Designing a nanobody against a winged helix-turn-helix domain

The site on this winged helix-turn-helix domain-containing protein from Photobacterium angustum poses a mixed chemical problem. Its helices offer greasy side chains, but these lie beside basic residues and a loop with polar backbone groups. A binder has to cover the first without stranding the others.

Target sequence: MLNNYRIKNVTFCSNRAVLSNGEQQQELNFTEAKLLEILLSKVNETVLKETLKEFAWQHTVVTDSSLTKSIAKLRKALVFFFRG

Starting nanobody (VHH): QVQLVESGGGSVQAGGSLRLSCAASGSVSSIEMFGWFRQAPGKEREGVAALDTYYGDTYYANSVKGRFTVSLDNAKNTVYLQMNSLKPEDTALYYCAASREDFFGPLSEFFYDYWGQGTQVTVSA

Predicted structure:
Amino acid sequence: MLNNYRIKNVTFCSNRAVLSNGEQQQELNFTEAKLLEILLSKVNETVLKETLKEFAWQHTVVTDSSLTKSIAKLRKALVFFFRG
Amino acid sequence: QVQLVESGGGSVQAGGSLRLSCAASGSVSSIEMFGWFRQAPGKEREGVAALDTYYGDTYYANSVKGRFTVSLDNAKNTVYLQMNSLKPEDTALYYCAASREDFFGPLSEFFYDYWGQGTQVTVSA
Repeated sequence: MLNNYRIKNVTFCSNRAVLSNGEQQQELNFTEAKLLEILLSKVNETVLKETLKEFAWQHTVVTDSSLTKSIAKLRKALVFFFRG
Repeated sequence: QVQLVESGGGSVQAGGSLRLSCAASGSVSSIEMFGWFRQAPGKEREGVAALDTYYGDTYYANSVKGRFTVSLDNAKNTVYLQMNSLKPEDTALYYCAASREDFFGPLSEFFYDYWGQGTQVTVSA
């Protein structure tokens, strides 16, 4: 699997769970990093909720609310990089 | 705030064409990505097509590539989905969506903030 992904001027290192734009870095938790990894690897596909839960929580049973909260945190981290 | 209103849905025979429209109003200059989604009965909503407003890049689900075309008329703030060679499996409620971010997942509903009410497309065999 790729270790680095690019989102505009931001690099995501999936092995280290780090977002970087060369000046700032932000560490994601394990779950956030896994969510971002699968979403970036499947940009031209719909990723089902159950697939997201299975990949990010390593087959632990989780609720839709937990998924939604984690996605919201991930969006917030990314928006911070692009909006300042 | 952004409001999205879809139109152009209807019934058509397999092999036919339809053109959906999505009129955007409100703070439309803040939109970085438009997307079209669809939901068939009993299924999760899925991304169909998307368009980046700055570079004009387009994205398509594999199931519609070569048949559907997304486009934007900036003067009218209207996004179109031209649907050709329609199949019964294209039957669904089609939604227009918009996001202020374009940095990942153009066909993932999770990153779209604004949604229309949907327009029904029915394709008969």

Numbering runs sequentially along each chain, not by an antibody scheme. All structures and outcomes here are computed, with each verdict coming from a predicted interface and none from an experiment.

At the start, the binder's CDR3 makes most of the contacts. Its F103, F104, F110 and F111 cover hydrophobic target residues, while its E101, D102 and D113 pair with basic ones. The binder's framework rests against target T46 and L48. Each trial edits the current lead, initially this design, and is compared with it.

1. The edits are Y54S/D102E. Binder Y54, in CDR2, has no stable contact with the target, while D102, in CDR3, forms a salt bridge with target K8. The variant is a comparable predicted binder, and the lead stays. S54 is also out of contact, and E102 lies against K8 without the salt bridge, suggesting that this ion pair contributes little.

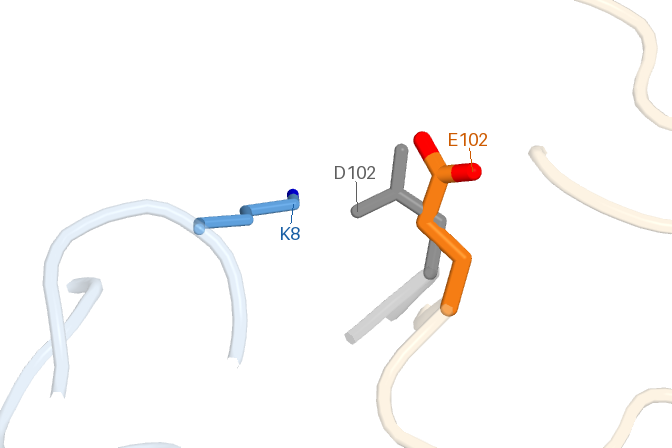
D102E is shown beside target K8, with the old side chain gray, the new one orange and target residues blue. Here and below, any dashes link polar atoms that lie close in one sampled model; the discussion ignores those that don't recur across predictions.

2. E101A/Y112Q changes two CDR3 residues. E101 forms salt bridges with target R75 and R83 and touches V79, whereas Y112 only grazes R75. The result is a poorer predicted binder and is dropped. The prediction settles on no reliable pose, so there are no new contacts to read. Losing a carboxylate between two arginines is a plausible cause, though the tyrosine edit may share the blame.

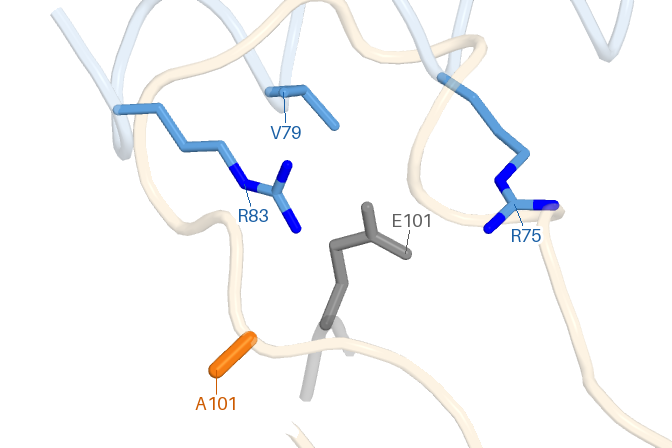
E101A is overlaid on the lead's pose, with target R75, V79 and R83.

3. F110A/F111L alters neighbouring CDR3 aromatics. F110 sits against target K49, L52 and I71, with a backbone hydrogen bond to R75, and F111 covers L39, I71 and R75. This pair gives a poorer predicted binder, again without a trustworthy pose, and is discarded. The smaller side chains probably leave the helical surface underfilled, although the two losses cannot be separated.

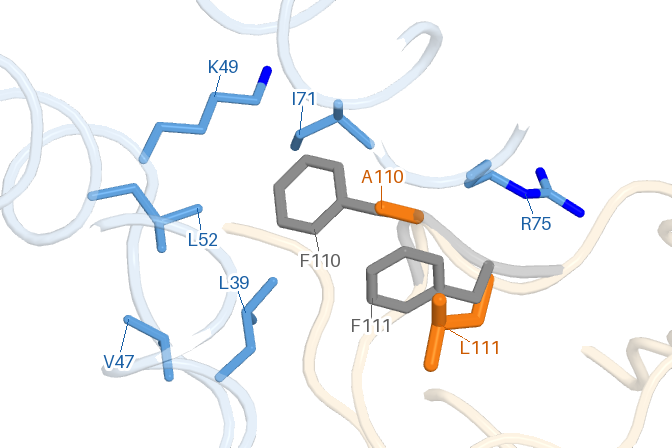
F110A/F111L is overlaid on the lead's pose, with target L39, V47, K49, L52, I71 and R75.

4. L107Y replaces a CDR3 leucine that leans on N44 in the target's loop. As a predicted binder the variant is about level with the current lead, which remains. The tyrosine reaches target E45 as well as N44, but that extra coverage apparently adds little by itself.

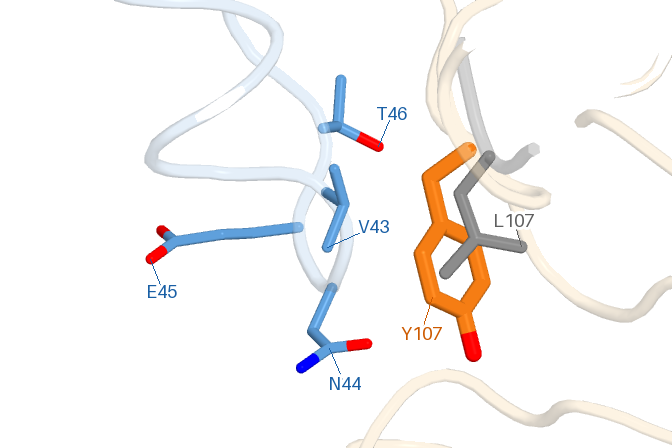
L107Y is shown with target V43, N44, E45 and T46.

5. L107F/S108Q edits the same leucine, still on target N44, along with a serine that just brushes target L39. The variant is a better predicted binder and becomes the current lead. F107 contacts target N44 and E45, and its backbone hydrogen-bonds to T46. Q108 lies against target L39 and V47 and hydrogen-bonds to the backbone of E45 and V47. Glutamine has the reach to satisfy loop peptide groups that serine did not. Since an aromatic at 107 alone changed little in trial 4, Q108 is the likelier contributor, but it is never tested alone.

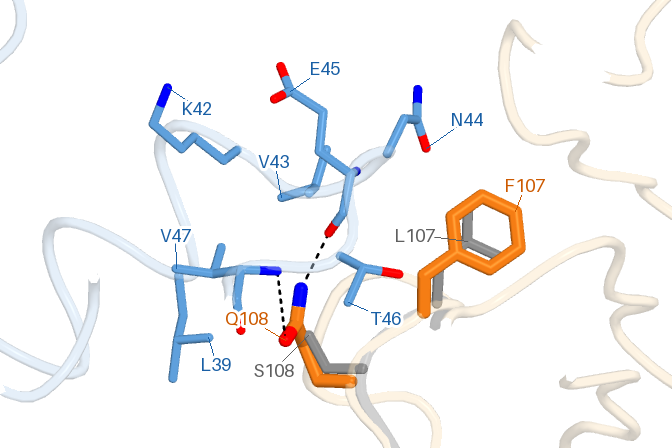
L107F/S108Q is shown with target L39 and the loop from K42 to V47.

6. In G105F/F107Y, the CDR3 glycine has only a glancing contact with target V43, and F107 holds the loop at N44, E45 and T46. This is a much better predicted binder, and both edits are carried forward. F105 settles onto target L36, L39 and L40, Y107 adds V43 to its contacts, and binder Q108 now touches T46. Binder R100 no longer sits near the like charge of target R83, while the contacts of binder D102 with K8 and F103 with I7 disappear. Burying three helical leucines under a ring is the most obvious explanation, though this pair alone cannot establish it.

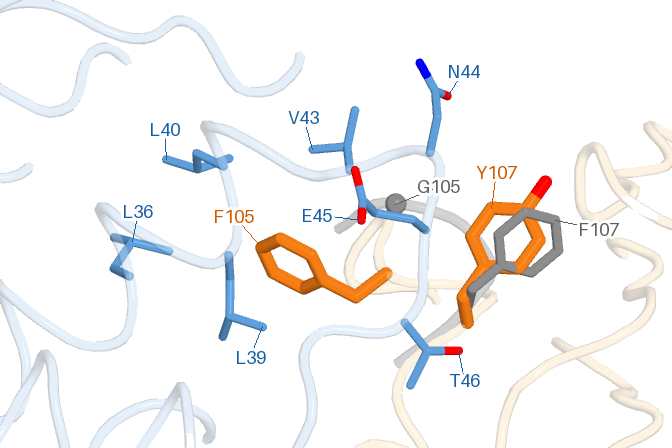
G105F/F107Y is shown with target L36, L39, L40 and V43 to T46.

7. E101Q/Y112Q is applied where binder E101 pairs with target R75 and touches V79, and Y112 remains at the fringe of R75. The outcome is a much poorer predicted binder with no dependable pose, and the lead is unchanged. Glutamine keeps glutamate's size but lacks its charge, which points to the salt bridge. However, Y112Q is common to this trial and trial 2, so a role for the tyrosine, perhaps in supporting CDR3, explains both just as well.

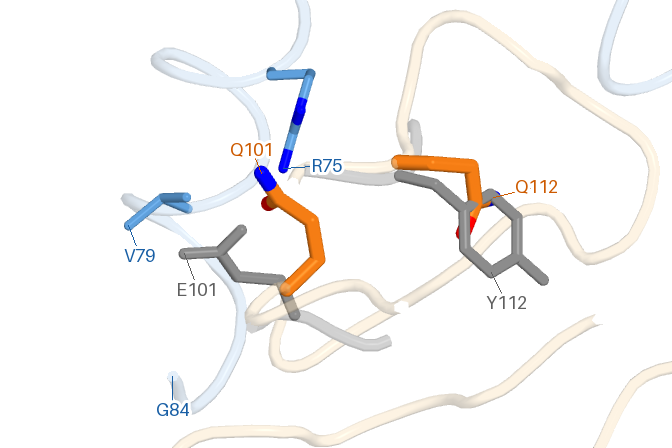
E101Q/Y112Q is overlaid on the lead's pose, with target R75, V79 and G84.

8. F104P changes a CDR3 residue that began on target L36 and L78 but has no persistent contact in the current lead. It yields a better predicted binder and is kept. P104 rests on I7, in a target strand. Proline trades an apparently idle ring for a compact contact, and its restricted backbone may help hold the turn between binder F103 and F105.

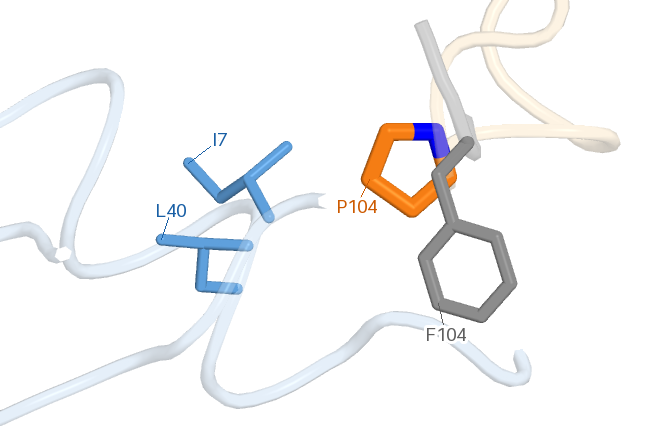
F104P is shown with target I7 and L40.

9. F110W/F111D revisits the aromatic pair. F110 now spans target K49, L52, L67 and I71, with its backbone bonded to R75, and F111 covers L39, I71 and R75. The variant is a far poorer predicted binder and is set aside. W110 shifts onto L39, I71 and R75, leaving the L52 and L67 surface and losing the backbone bond, while D111 forms a salt bridge with R75. Binder E101 also loses target V79, and F103 loses L78 and F82. The new ion pair seems unable to repay so much disturbed packing, whichever edit drives it.

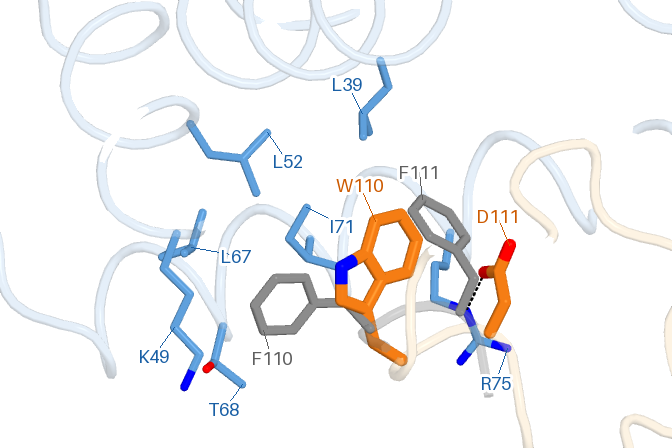
F110W/F111D is shown with target L39, K49, L52, L67, T68, I71 and R75.

10. F105G restores glycine where the phenylalanine contacts target L36, L39, L40 and V43. A much poorer predicted binder results, so F105 stays. G105 makes no lasting contact. This single edit isolates the position and supports the reading of trial 6: the leucine patch appears to need a substantial hydrophobic cover.

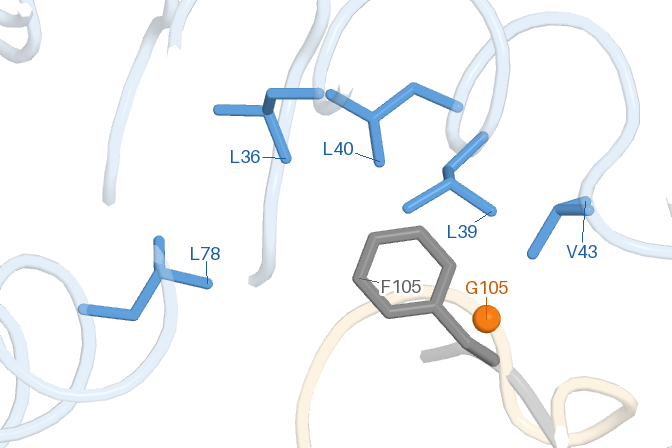
F105G is shown with target L36, L39, L40, V43 and L78.

11. The edits are Y107E/D113E. Y107 lies along target V43 to T46, with a backbone hydrogen bond to T46, and D113, in CDR3, forms a salt bridge with target R75. The variant is a far poorer predicted binder and is not kept. E107 retains N44, E45 and the T46 bond and adds a hydrogen bond to the E45 backbone, but gives up packing on V43 and T46. E113 hardly reaches R75, which pairs with binder E101 in this model, and binder F111 loses target I71. An acid beside target E45 may be unwelcome, and the longer side chain at 113 may misplace its charge; either could account for the loss.

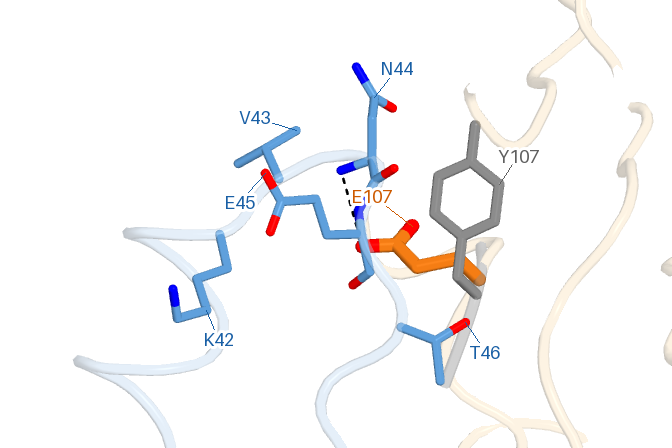
Y107E is shown with the target loop from K42 to T46.

12. D102N/F105G edits an aspartate that again pairs with target K8 in the current lead, plus the phenylalanine on L36, L39, L40 and V43. This makes a much poorer predicted binder, and the lead stands. N102 only skims K8 and F82, and G105 skims V43. Binder P104 gains target L40 and E101 pairs with R75, but F103 loses F82 and F110 loses K49 and L67. F105G alone produced a large drop, so little can be inferred about D102N.

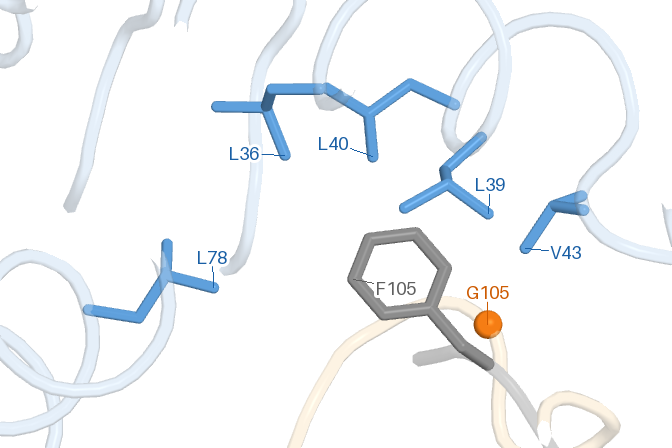
F105G is shown against target L36, L39, L40, V43 and L78.

13. Y55D/F110Y combines a CDR2 position lacking stable contact with the ring on target K49, L52, L67 and I71. The variant is a better predicted binder and takes over as the current lead. D55 makes no regular contact either. Y110 exchanges K49 for T68 and keeps the backbone bond to R75. Elsewhere, binder E32 in CDR1 and D52 in CDR2 gain salt bridges with target R83, while Y107 loses its packing on T46. The hydroxyl may suit the polar T68, or a more acidic CDR2 may favor the approach of R83; the two effects are not separated.

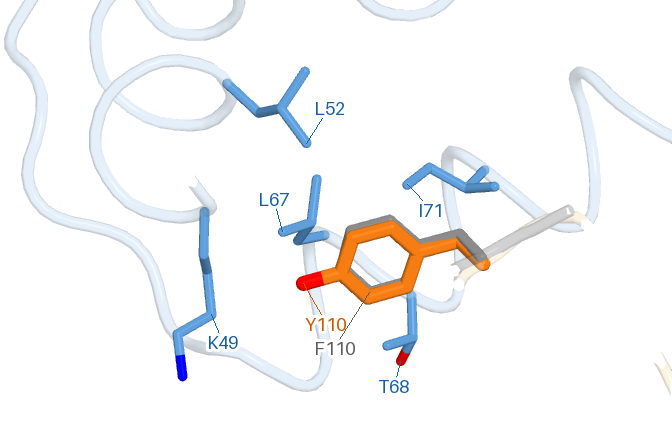
F110Y is shown with target K49, L52, L67, T68 and I71.

14. P104L/Y110M replaces the proline, now on target I7 and F82, and the tyrosine on L52, L67, T68 and I71. It is a poorer predicted binder and goes no further. L104 merely brushes target V43, and M110 keeps L67, I71 and the R75 backbone bond but loses L52 and T68. Binder E44 gains a hydrogen bond to the target's E50 backbone and binder E109 a salt bridge with K49, while binder E32, D52 and Y54 lose contacts with R83. A looser turn and thinner coverage of the helices are both plausible causes.

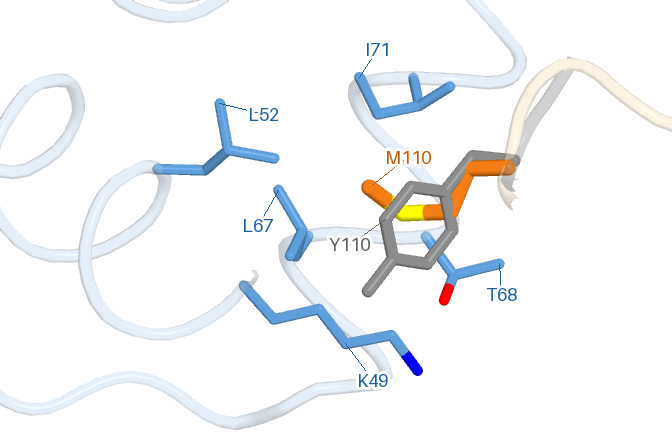
Y110M is shown with target K49, L52, L67, T68 and I71.

15. Y110F/Y112W removes the hydroxyl from the ring on target L52, L67, T68 and I71, and enlarges the residue that grazes R75. The variant is an essentially equivalent predicted binder, so the lead is retained. F110 regains K49 in place of T68, and W112 stays peripheral. Unless the edits offset each other, the hydroxyl matters little, which hints that Y55D contributed in trial 13.

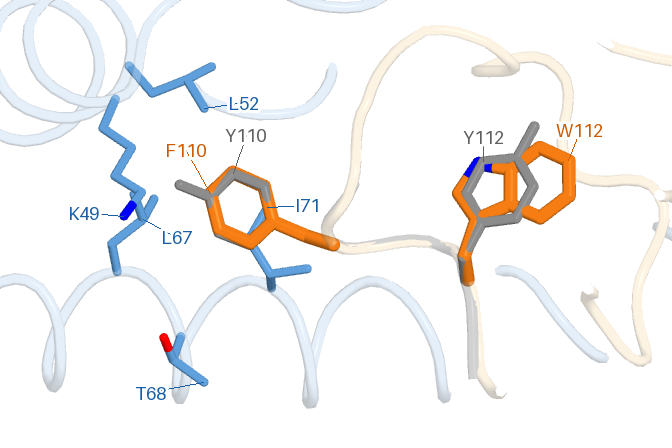
Y110F/Y112W is shown with target K49, L52, L67, T68 and I71.

16. E32L/P104V changes the CDR1 glutamate paired with target R83 and the proline on I7 and F82. The result is a poorer predicted binder, leaving the lead in place. Neither new residue holds a contact. Binder F103 picks up target I7, but D52, Y54 and D102 all lose interactions with R83. Removing the acid may unravel that network, although the proline is also missing, as in trial 14, where R83 contacts likewise fell away.

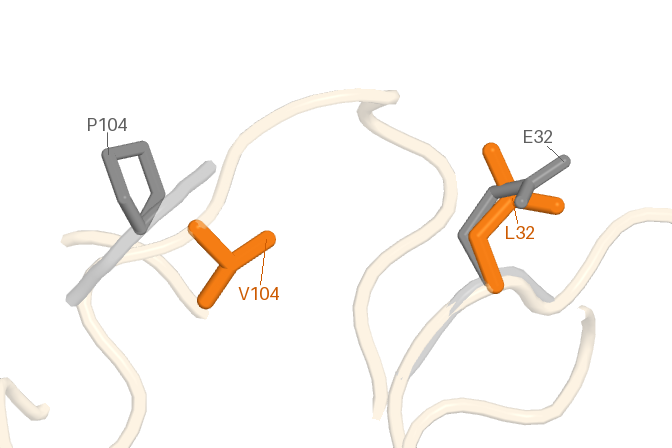
E32L/P104V is shown with the earlier binder overlaid on the variant's pose and no target residue near enough to draw.

The best design overall comes from trial 13 and carries Y55D/F104P/G105F/L107Y/S108Q/F110Y. It is a far better predicted binder than the start, with a confidently modelled interface.

Final sequence: QVQLVESGGGSVQAGGSLRLSCAASGSVSSIEMFGWFRQAPGKEREGVAALDTYDGDTYYANSVKGRFTVSLDNAKNTVYLQMNSLKPEDTALYYCAASREDFPFPYQEYFYDYWGQGTQVTVSA

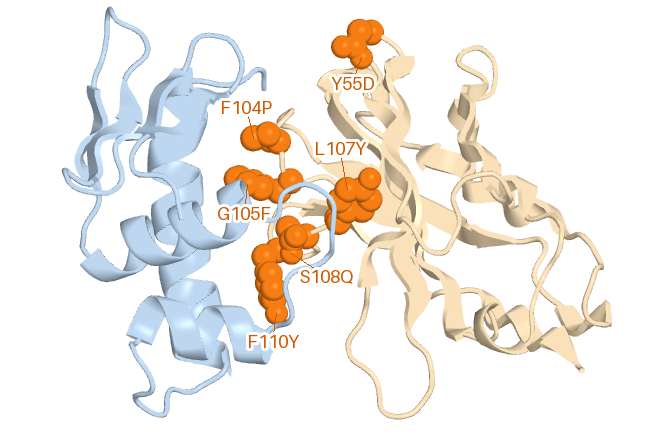
The whole final complex is shown with the target pale blue, the binder pale orange and side chains that differ from the start as orange spheres.

The predictions favor a CDR3 that spreads aromatic rings across the target's helices. The clearest case is binder F105 on target L36, L39 and L40. Phenylalanine or tyrosine at 110 covers L52, L67 and I71, F111 covers L39 and I71, and the unedited F103 covers L78, V79 and F82. Proline is favored at 104, beside target I7. Along the target's V43 to V47 loop, the favored combination is an aromatic at 107 and glutamine at 108, whose amide bonds to the backbone.

Around this core, the models favor acids facing the arginines: binder E101 and D113 at target R75, and binder E32, D52 and D102 at target R83. That evidence is less direct, since it rests on modelled contacts and paired edits. The predictions argue against glycine at 105 and, with the same caution about paired edits, against shrinking the rings at 110 and 111, putting acids at 107 or 111, replacing P104 with leucine or valine, or stripping the charge from E32 or E101.